Side-chain changes in a minibinder against a DUF3227 domain-containing protein

The target was an archaeal DUF3227 domain-containing protein, possibly a single domain of it.

Target sequence: MGKIIFRMTAEVIGSPKEFVEKTMKKVFEKLNDDNDVKIISTKEFDSQKMENEKFWSTFSEVEVEVDNFKKVLDVCYDYTPSSLEILEPAGLTLDSDDVAEFLNDFLAKLHKYGAVMKKMQAENIYMMKKLKGEIN

Starting binder sequence: PSREEMLERIVELFEELDVTARRFKANLPPALSGAEAKRLMKAAARFLKNAQLYAENPDFDGDMLLQSGEDLIEVFEDLM

The two are predicted to dock like this:
Amino acid sequence: MGKIIFRMTAEVIGSPKEFVEKTMKKVFEKLNDDNDVKIISTKEFDSQKMENEKFWSTFSEVEVEVDNFKKVLDVCYDYTPSSLEILEPAGLTLDSDDVAEFLNDFLAKLHKYGAVMKKMQAENIYMMKKLKGEIN
Amino acid sequence: PSREEMLERIVELFEELDVTARRFKANLPPALSGAEAKRLMKAAARFLKNAQLYAENPDFDGDMLLQSGEDLIEVFEDLM
Repeated sequence: MGKIIFRMTAEVIGSPKEFVEKTMKKVFEKLNDDNDVKIISTKEFDSQKMENEKFWSTFSEVEVEVDNFKKVLDVCYDYTPSSLEILEPAGLTLDSDDVAEFLNDFLAKLHKYGAVMKKMQAENIYMMKKLKGEIN
Repeated sequence: PSREEMLERIVELFEELDVTARRFKANLPPALSGAEAKRLMKAAARFLKNAQLYAENPDFDGDMLLQSGEDLIEVFEDLM
């Protein structure tokens, strides 16, 4: 079984600028500490203020080598890269078992954030009713 | 749009994504090419990043989350 080499763009968005820069350092520390990941190259970019003027962003391009496609998925979910490209092997395809595993992991994340969104909605409805005097 | 309207649309988006992703899983093609896999993974990652940002930063633009979710639905439908 051959190793997989992929390139990803890790992106950190947040506020203030120092948080973004510190968070990117933590991303590299976590990635570097992962024994199943071999970092081949990195390219870091300066932090930039986003067009909405509320948030900062920074990017790093990282090329990594991993043993199998499962690890590519794990990295993708752990680091939420803004872009991903399989460099080697050429012509890699995903069979239905790989896609199903991807979807199971995606659905778990969707459920997690979905619960948060529903909680936020319920809290907003409650606060609006309280402000209107419809409840105490 | 109001916060109430934004949250209503976001909750609806998450429900639509759940249905669409489960339908895609139930109707999986035999394989995805590298390009198809890249497109799917990129769209899913972008959506999840925006979901994280919206959940953690009350001033984050909900329209970015909505757009990335709609884009992901389109990817699922195109690959089905």

All structures and binding outcomes described here came from computational prediction, and none was measured.

The first candidate, K25N, left predicted binding about level with the starting design, which remained the running best. In the binder's first helix, Lys25 had rested against target Leu103 and hydrogen-bonded to Asn104. The shorter asparagine kept the packing but lost the bond, suggesting that this bond contributed little.

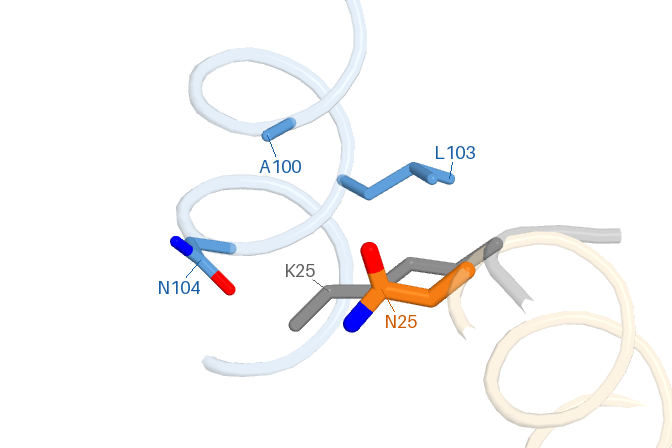
K25N beside target Ala100, Leu103 and Asn104, with the old side chain in gray, the new one in orange and target residues in blue. Throughout, dashed lines are the polar contacts of just the one model drawn; only those that persist from model to model count as bonds in the text.

R3K made no appreciable difference to the calculation and was not kept. Arg3, early in the binder's first helix, had both touched target Asn124 and hydrogen-bonded to it. Lysine preserved the positive charge and the contact without the bond, which therefore also appeared dispensable.

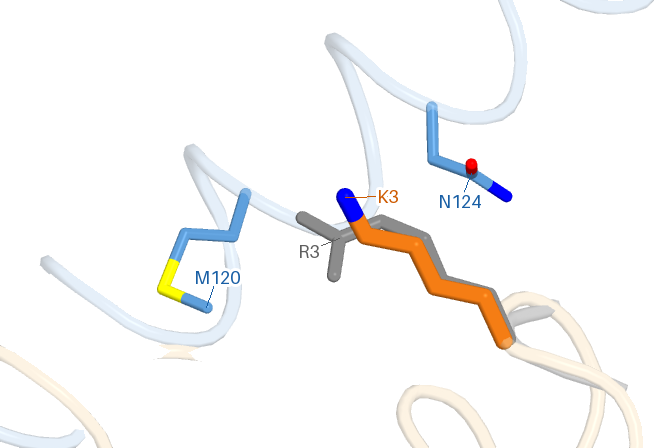
R3K with target Met120 and Asn124.

The calculation was indifferent to D59E, so aspartate stayed. This binder loop residue had only grazed target Lys54 and Phe55, and the longer glutamate still did no more than brush Lys54, despite their opposite charges.

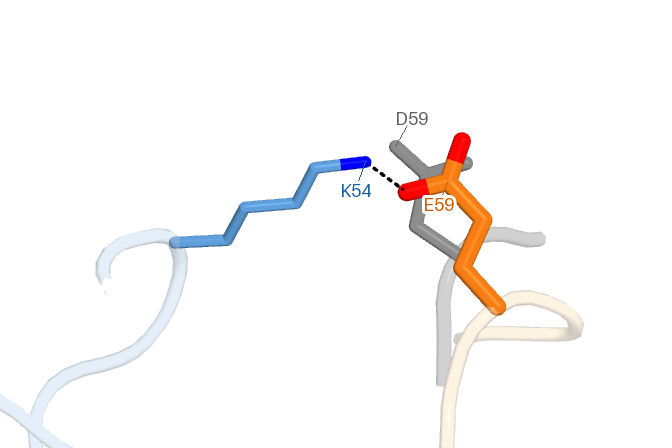
D59E near target Lys54.

K49R, in the binder's second helix, was neither favored nor disfavored and was set aside. Both side chains hydrogen-bonded to the backbone of target Glu11 and lay against Thr80. Arginine gave up lysine's bond to Thr80 while adding packing against Glu11, apparently an even exchange.

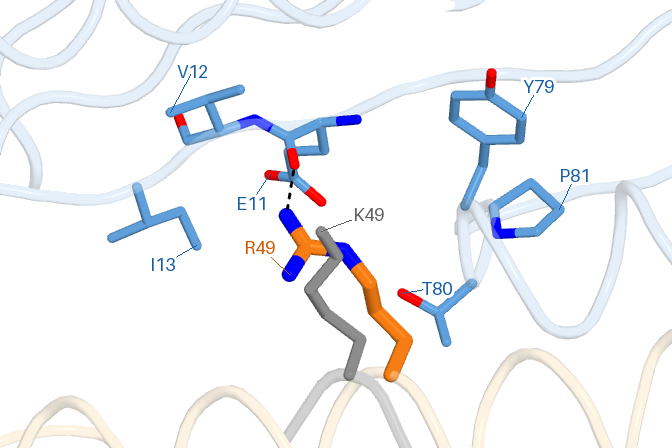
K49R among target Glu11, Ile13, Tyr79 and Thr80.

With K25R, predicted binding again held steady, and the running best stood. Arginine reproduced lysine's packing against target Leu103 and its hydrogen bond to Asn104. A salt bridge also appeared between binder Asp59 and target Lys54, without evident benefit.

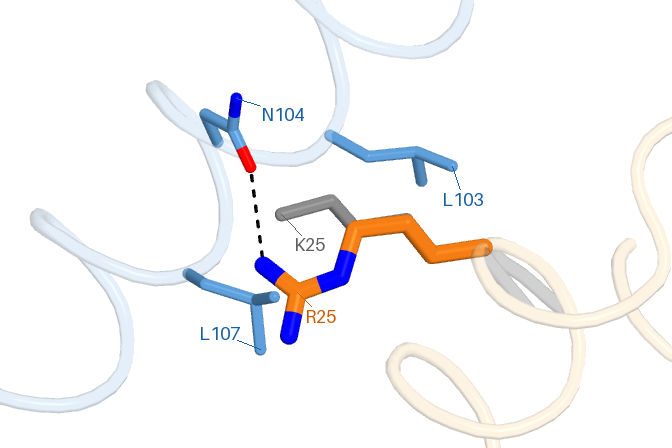
K25R alongside target Leu103, Asn104 and Leu107.

R22Q had little effect on computed binding and was dropped. Glutamine leaned on target Leu107 from the binder's first helix just as arginine had, so that contact did not seem to need a positive charge.

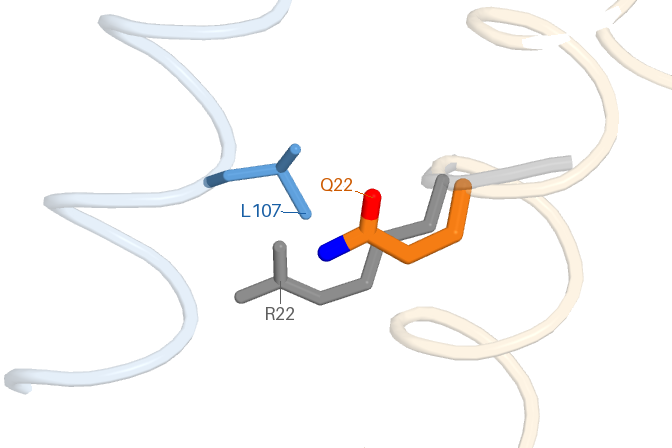
R22Q next to target Leu107.

L7F was predicted to strengthen binding and became the running best. Leu7, in the binder's first helix, had sat against Met120, Gln121 and Asn124 on a target helix. Phenylalanine met the same residues, and its broad ring may have covered them more fully.

Contacts also shifted farther away. Binder Lys49 gained packing against target Glu11 and Ser82, and binder Gln52 reached target Thr80. The hydrogen bonds from binder Arg3 to target Asn124 and binder Lys49 to target Thr80 disappeared, as did the contact between binder Met41 and target Phe102. Better local fit was thus a plausible explanation, though perhaps a partial one.

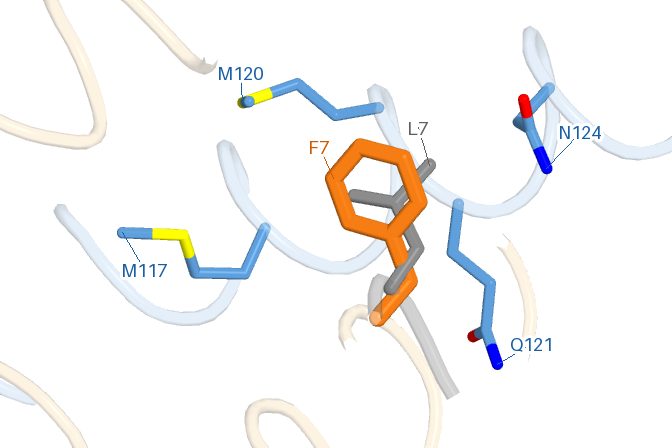
L7F with target Met117, Met120, Gln121 and Asn124.

M41L, made with Phe7 in place, came out about even in the calculation and was not adopted. Met41, in the binder's second helix, had contacted target Phe69 and Leu84. Leucine held both and added Phe102, suggesting that another hydrophobic side chain of similar size could serve equally well.

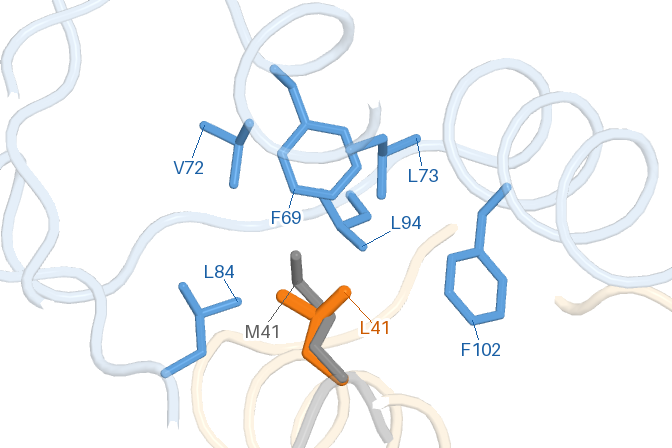
M41L among target Phe69, Leu73, Leu84, Leu94 and Phe102.

M41Y was disfavored by the calculation, and methionine was retained. Tyrosine kept target Phe69 and reached Leu73, Leu94 and Phe102, but lost Leu84. Binder Lys49 and Gln52 also parted from target Ser82 and Thr80, respectively. A rigid ring with a polar hydroxyl may have been a poor match for a greasy pocket that accepted both methionine and leucine.

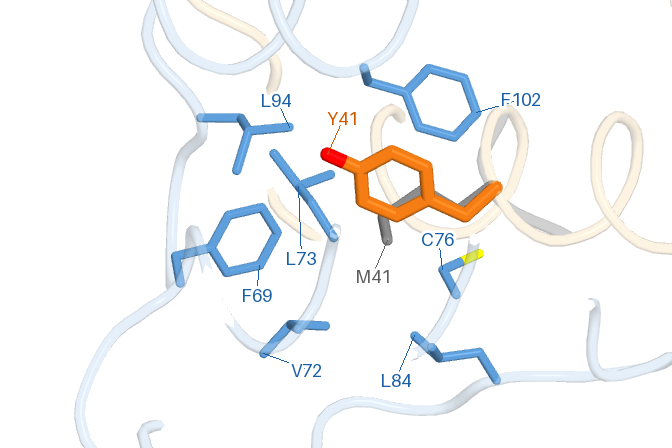
M41Y among target Phe69, Leu73, Leu84, Leu94 and Phe102.

The change F7N was predicted to weaken binding, so Phe7 stayed in the binder. The small, polar asparagine scarcely reached target Met120, Gln121 and Asn124, which the ring had covered, and binder Arg3 lost its contact with Asn124. Packing gained by binder Lys38, Met41 and Ala45 did not compensate. The order of phenylalanine, then leucine, together with this result, pointed to a preference for a large nonpolar surface here.

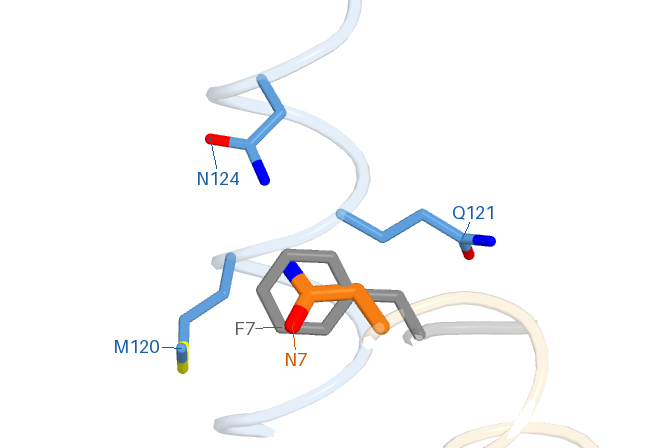
F7N facing target Met120, Gln121 and Asn124.

The calculation favored K42D, which joined L7F in the running best. Lys42, in the binder's second helix, had only skimmed Leu84 on a target strand. Aspartate settled against target Ser83 and hydrogen-bonded to the Leu84 backbone, while binder Lys38 formed new hydrogen bonds to Ser83 and the Leu84 backbone.

Unlike lysine, a carboxylate can accept a hydrogen bond from a backbone amide, and it may also have helped position Lys38 one helical turn away. Elsewhere, binder Met41 regained target Phe102, although binder Val11, Lys49 and Gln52 lost some packing.

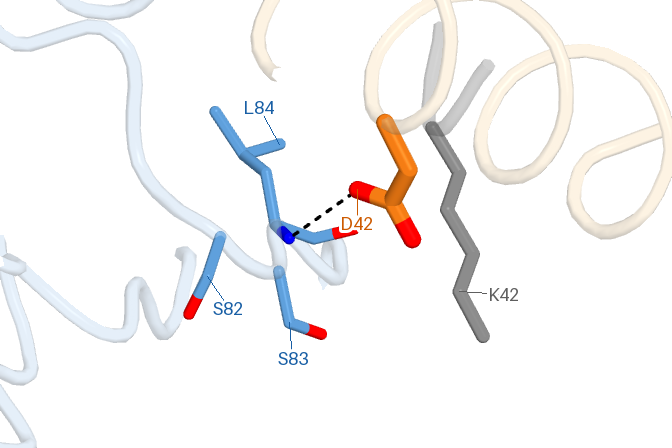
K42D beside target Ser82, Ser83 and Leu84.

A45F was predicted to strengthen binding further and was carried forward with L7F and K42D. From the binder's second helix, alanine's methyl group had reached only target Thr80 and Pro81. Phenylalanine kept those loop contacts and extended to Cys76, Tyr77 and Phe102 on the target's helices, probably filling a largely hydrophobic space that alanine had left open. Binder Val11 also gained contact with target Met117 and Gln121, while binder Phe24 and Lys38 lost target Val99 and Glu85, respectively.

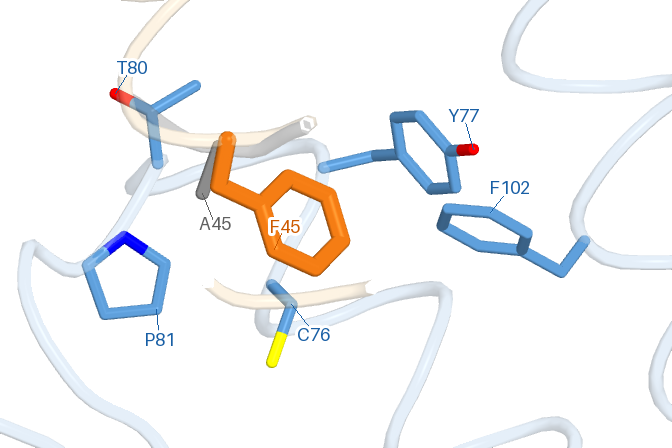
A45F with target Cys76, Tyr77, Thr80, Pro81 and Phe102.

Against this running best, E8S was neutral in the calculation and was not kept. Glutamate and serine alike made only glancing contact with target Gln121 from the binder's first helix, consistent with a position at the margin of the interface.

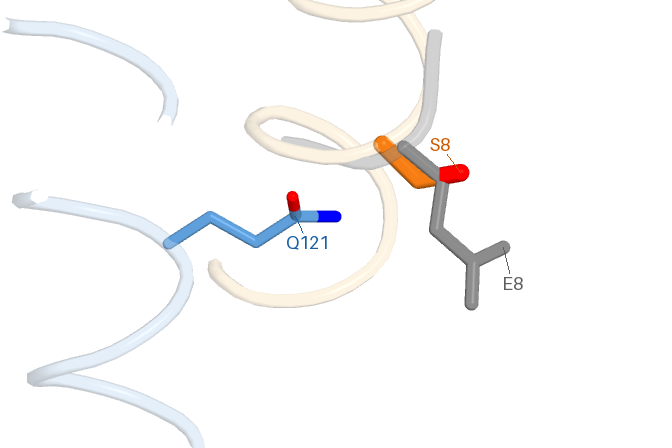
E8S near target Gln121.

Predicted binding hardly moved with L53M, and leucine remained. Late in the binder's second helix, Leu53 had rested on target Ile13. The more flexible methionine reached Phe55 as well, but the added contact brought no clear advantage.

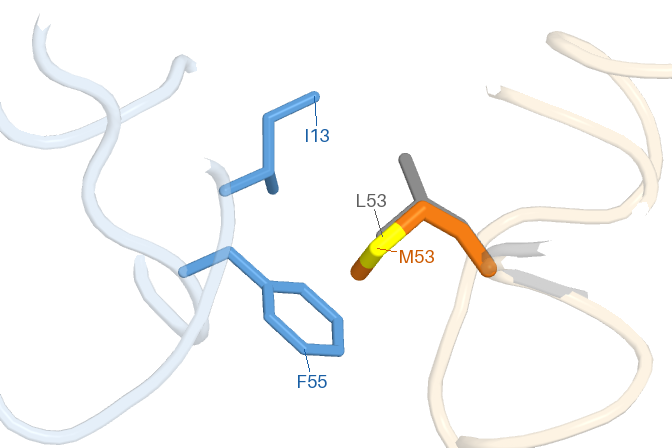
L53M with target Ile13 and Phe55.

N57D was predicted neither to strengthen nor to weaken binding, leaving the running best intact. Asn57, in a binder loop, had lain against target Phe55, whereas aspartate barely met it. That loop contact appeared to carry little weight.

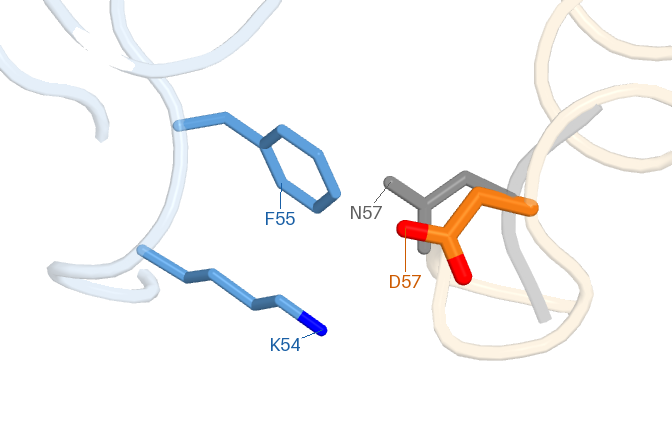
N57D beside target Lys54 and Phe55.

L28F roughly matched the running best in computed binding and was not retained. Leu28, in the loop between the binder's first and second helices, had contacted target Ser96, Val99 and Ala100. Phenylalanine merely brushed Ser96, while binder Arg46 gained a hydrogen bond to the backbone of target Ser82. Either that bond offset the lost packing or the packing mattered little.

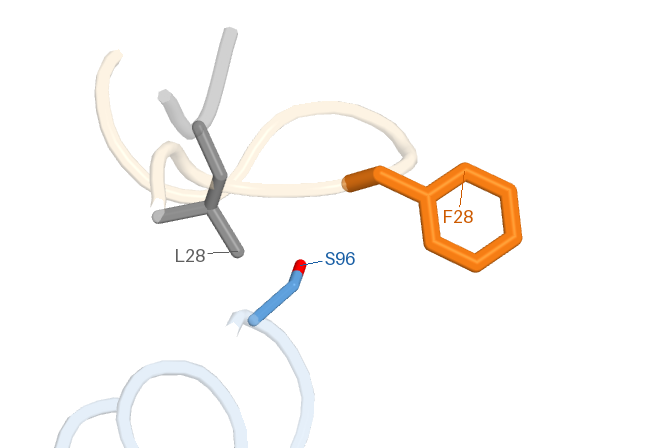
L28F near target Ser96, with the old binder superimposed on the new pose.

L28A likewise left predicted binding essentially unchanged, and the binder kept Leu28. Alanine made no consistent contact with the target, and no compensating contact appeared. This supported the view that leucine's packing against target Ser96, Val99 and Ala100 was expendable.

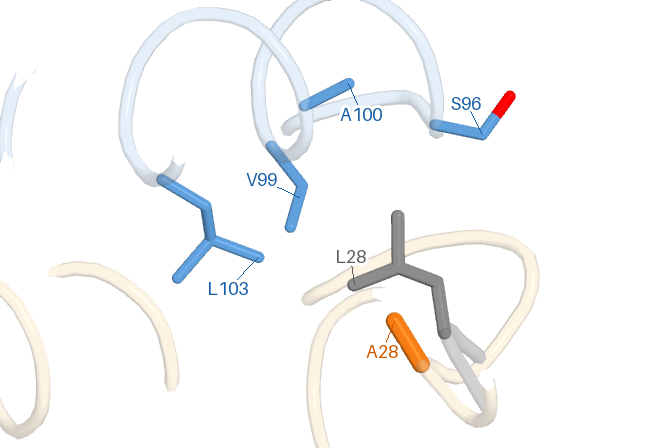
L28A with target Ser96, Val99, Ala100 and Leu103.

L48W was predicted to weaken binding and was rejected. Leu48, in the binder's second helix, had fitted among target Tyr77, Phe106 and Lys109. Tryptophan kept Phe106 and Lys109 but exchanged Tyr77 for Leu110 and Tyr113. Binder Phe24 recovered target Val99, yet binder Val11 lost target Met117 and Gln121, and binder Met41 lost target Phe102. The bulky indole may have disturbed how both helices sat on the target.

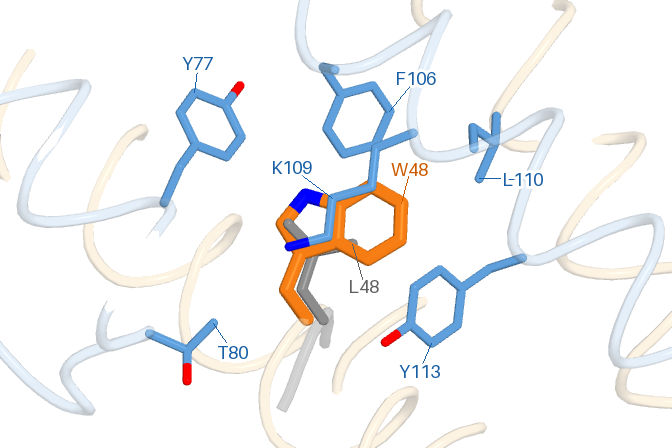
L48W among target Tyr77, Phe106, Lys109, Leu110 and Tyr113.

The best design overall was L7F/K42D/A45F. The calculation favored it over the start by a large margin, and its interface was predicted with confidence.

Final binder sequence: PSREEMFERIVELFEELDVTARRFKANLPPALSGAEAKRLMDAAFRFLKNAQLYAENPDFDGDMLLQSGEDLIEVFEDLM

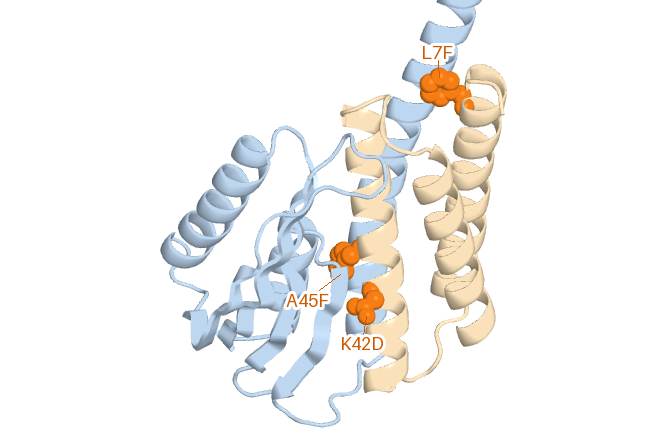
The whole final complex, with the target in pale blue, the binder in pale orange and side chains that differ from the start as orange spheres.

The predictions favored a mostly hydrophobic face formed by the binder's first and second helices. On that face they preferred phenylalanine at position 7 against target Met120, Gln121 and Asn124, and phenylalanine at 45 reaching target Cys76, Tyr77 and Phe102. Beside the target strand at Ser83 and Leu84, they preferred aspartate at 42, hydrogen-bonding alongside binder Lys38. Binder Phe14, Ala21, Ala44 and Phe47 lined the target helix from Phe102 to Met117, and binder Pro30, Leu32 and Gly34 made backbone hydrogen bonds with target Ser96, Leu94 and Leu92. These positions were never varied, so their importance was inferred from structure alone.

Medium-sized hydrophobic side chains suited binder positions 41 (methionine or leucine) and 48 (leucine). The predictions argued against tyrosine at 41, tryptophan at 48 and a small polar residue such as asparagine at 7, while the changes tried at 3, 8, 22, 25, 28, 49, 53, 57 and 59 made little difference. Added bulk was favored where it preserved a position's existing target contacts, and disfavored at 41 and 48, where it traded some of them away.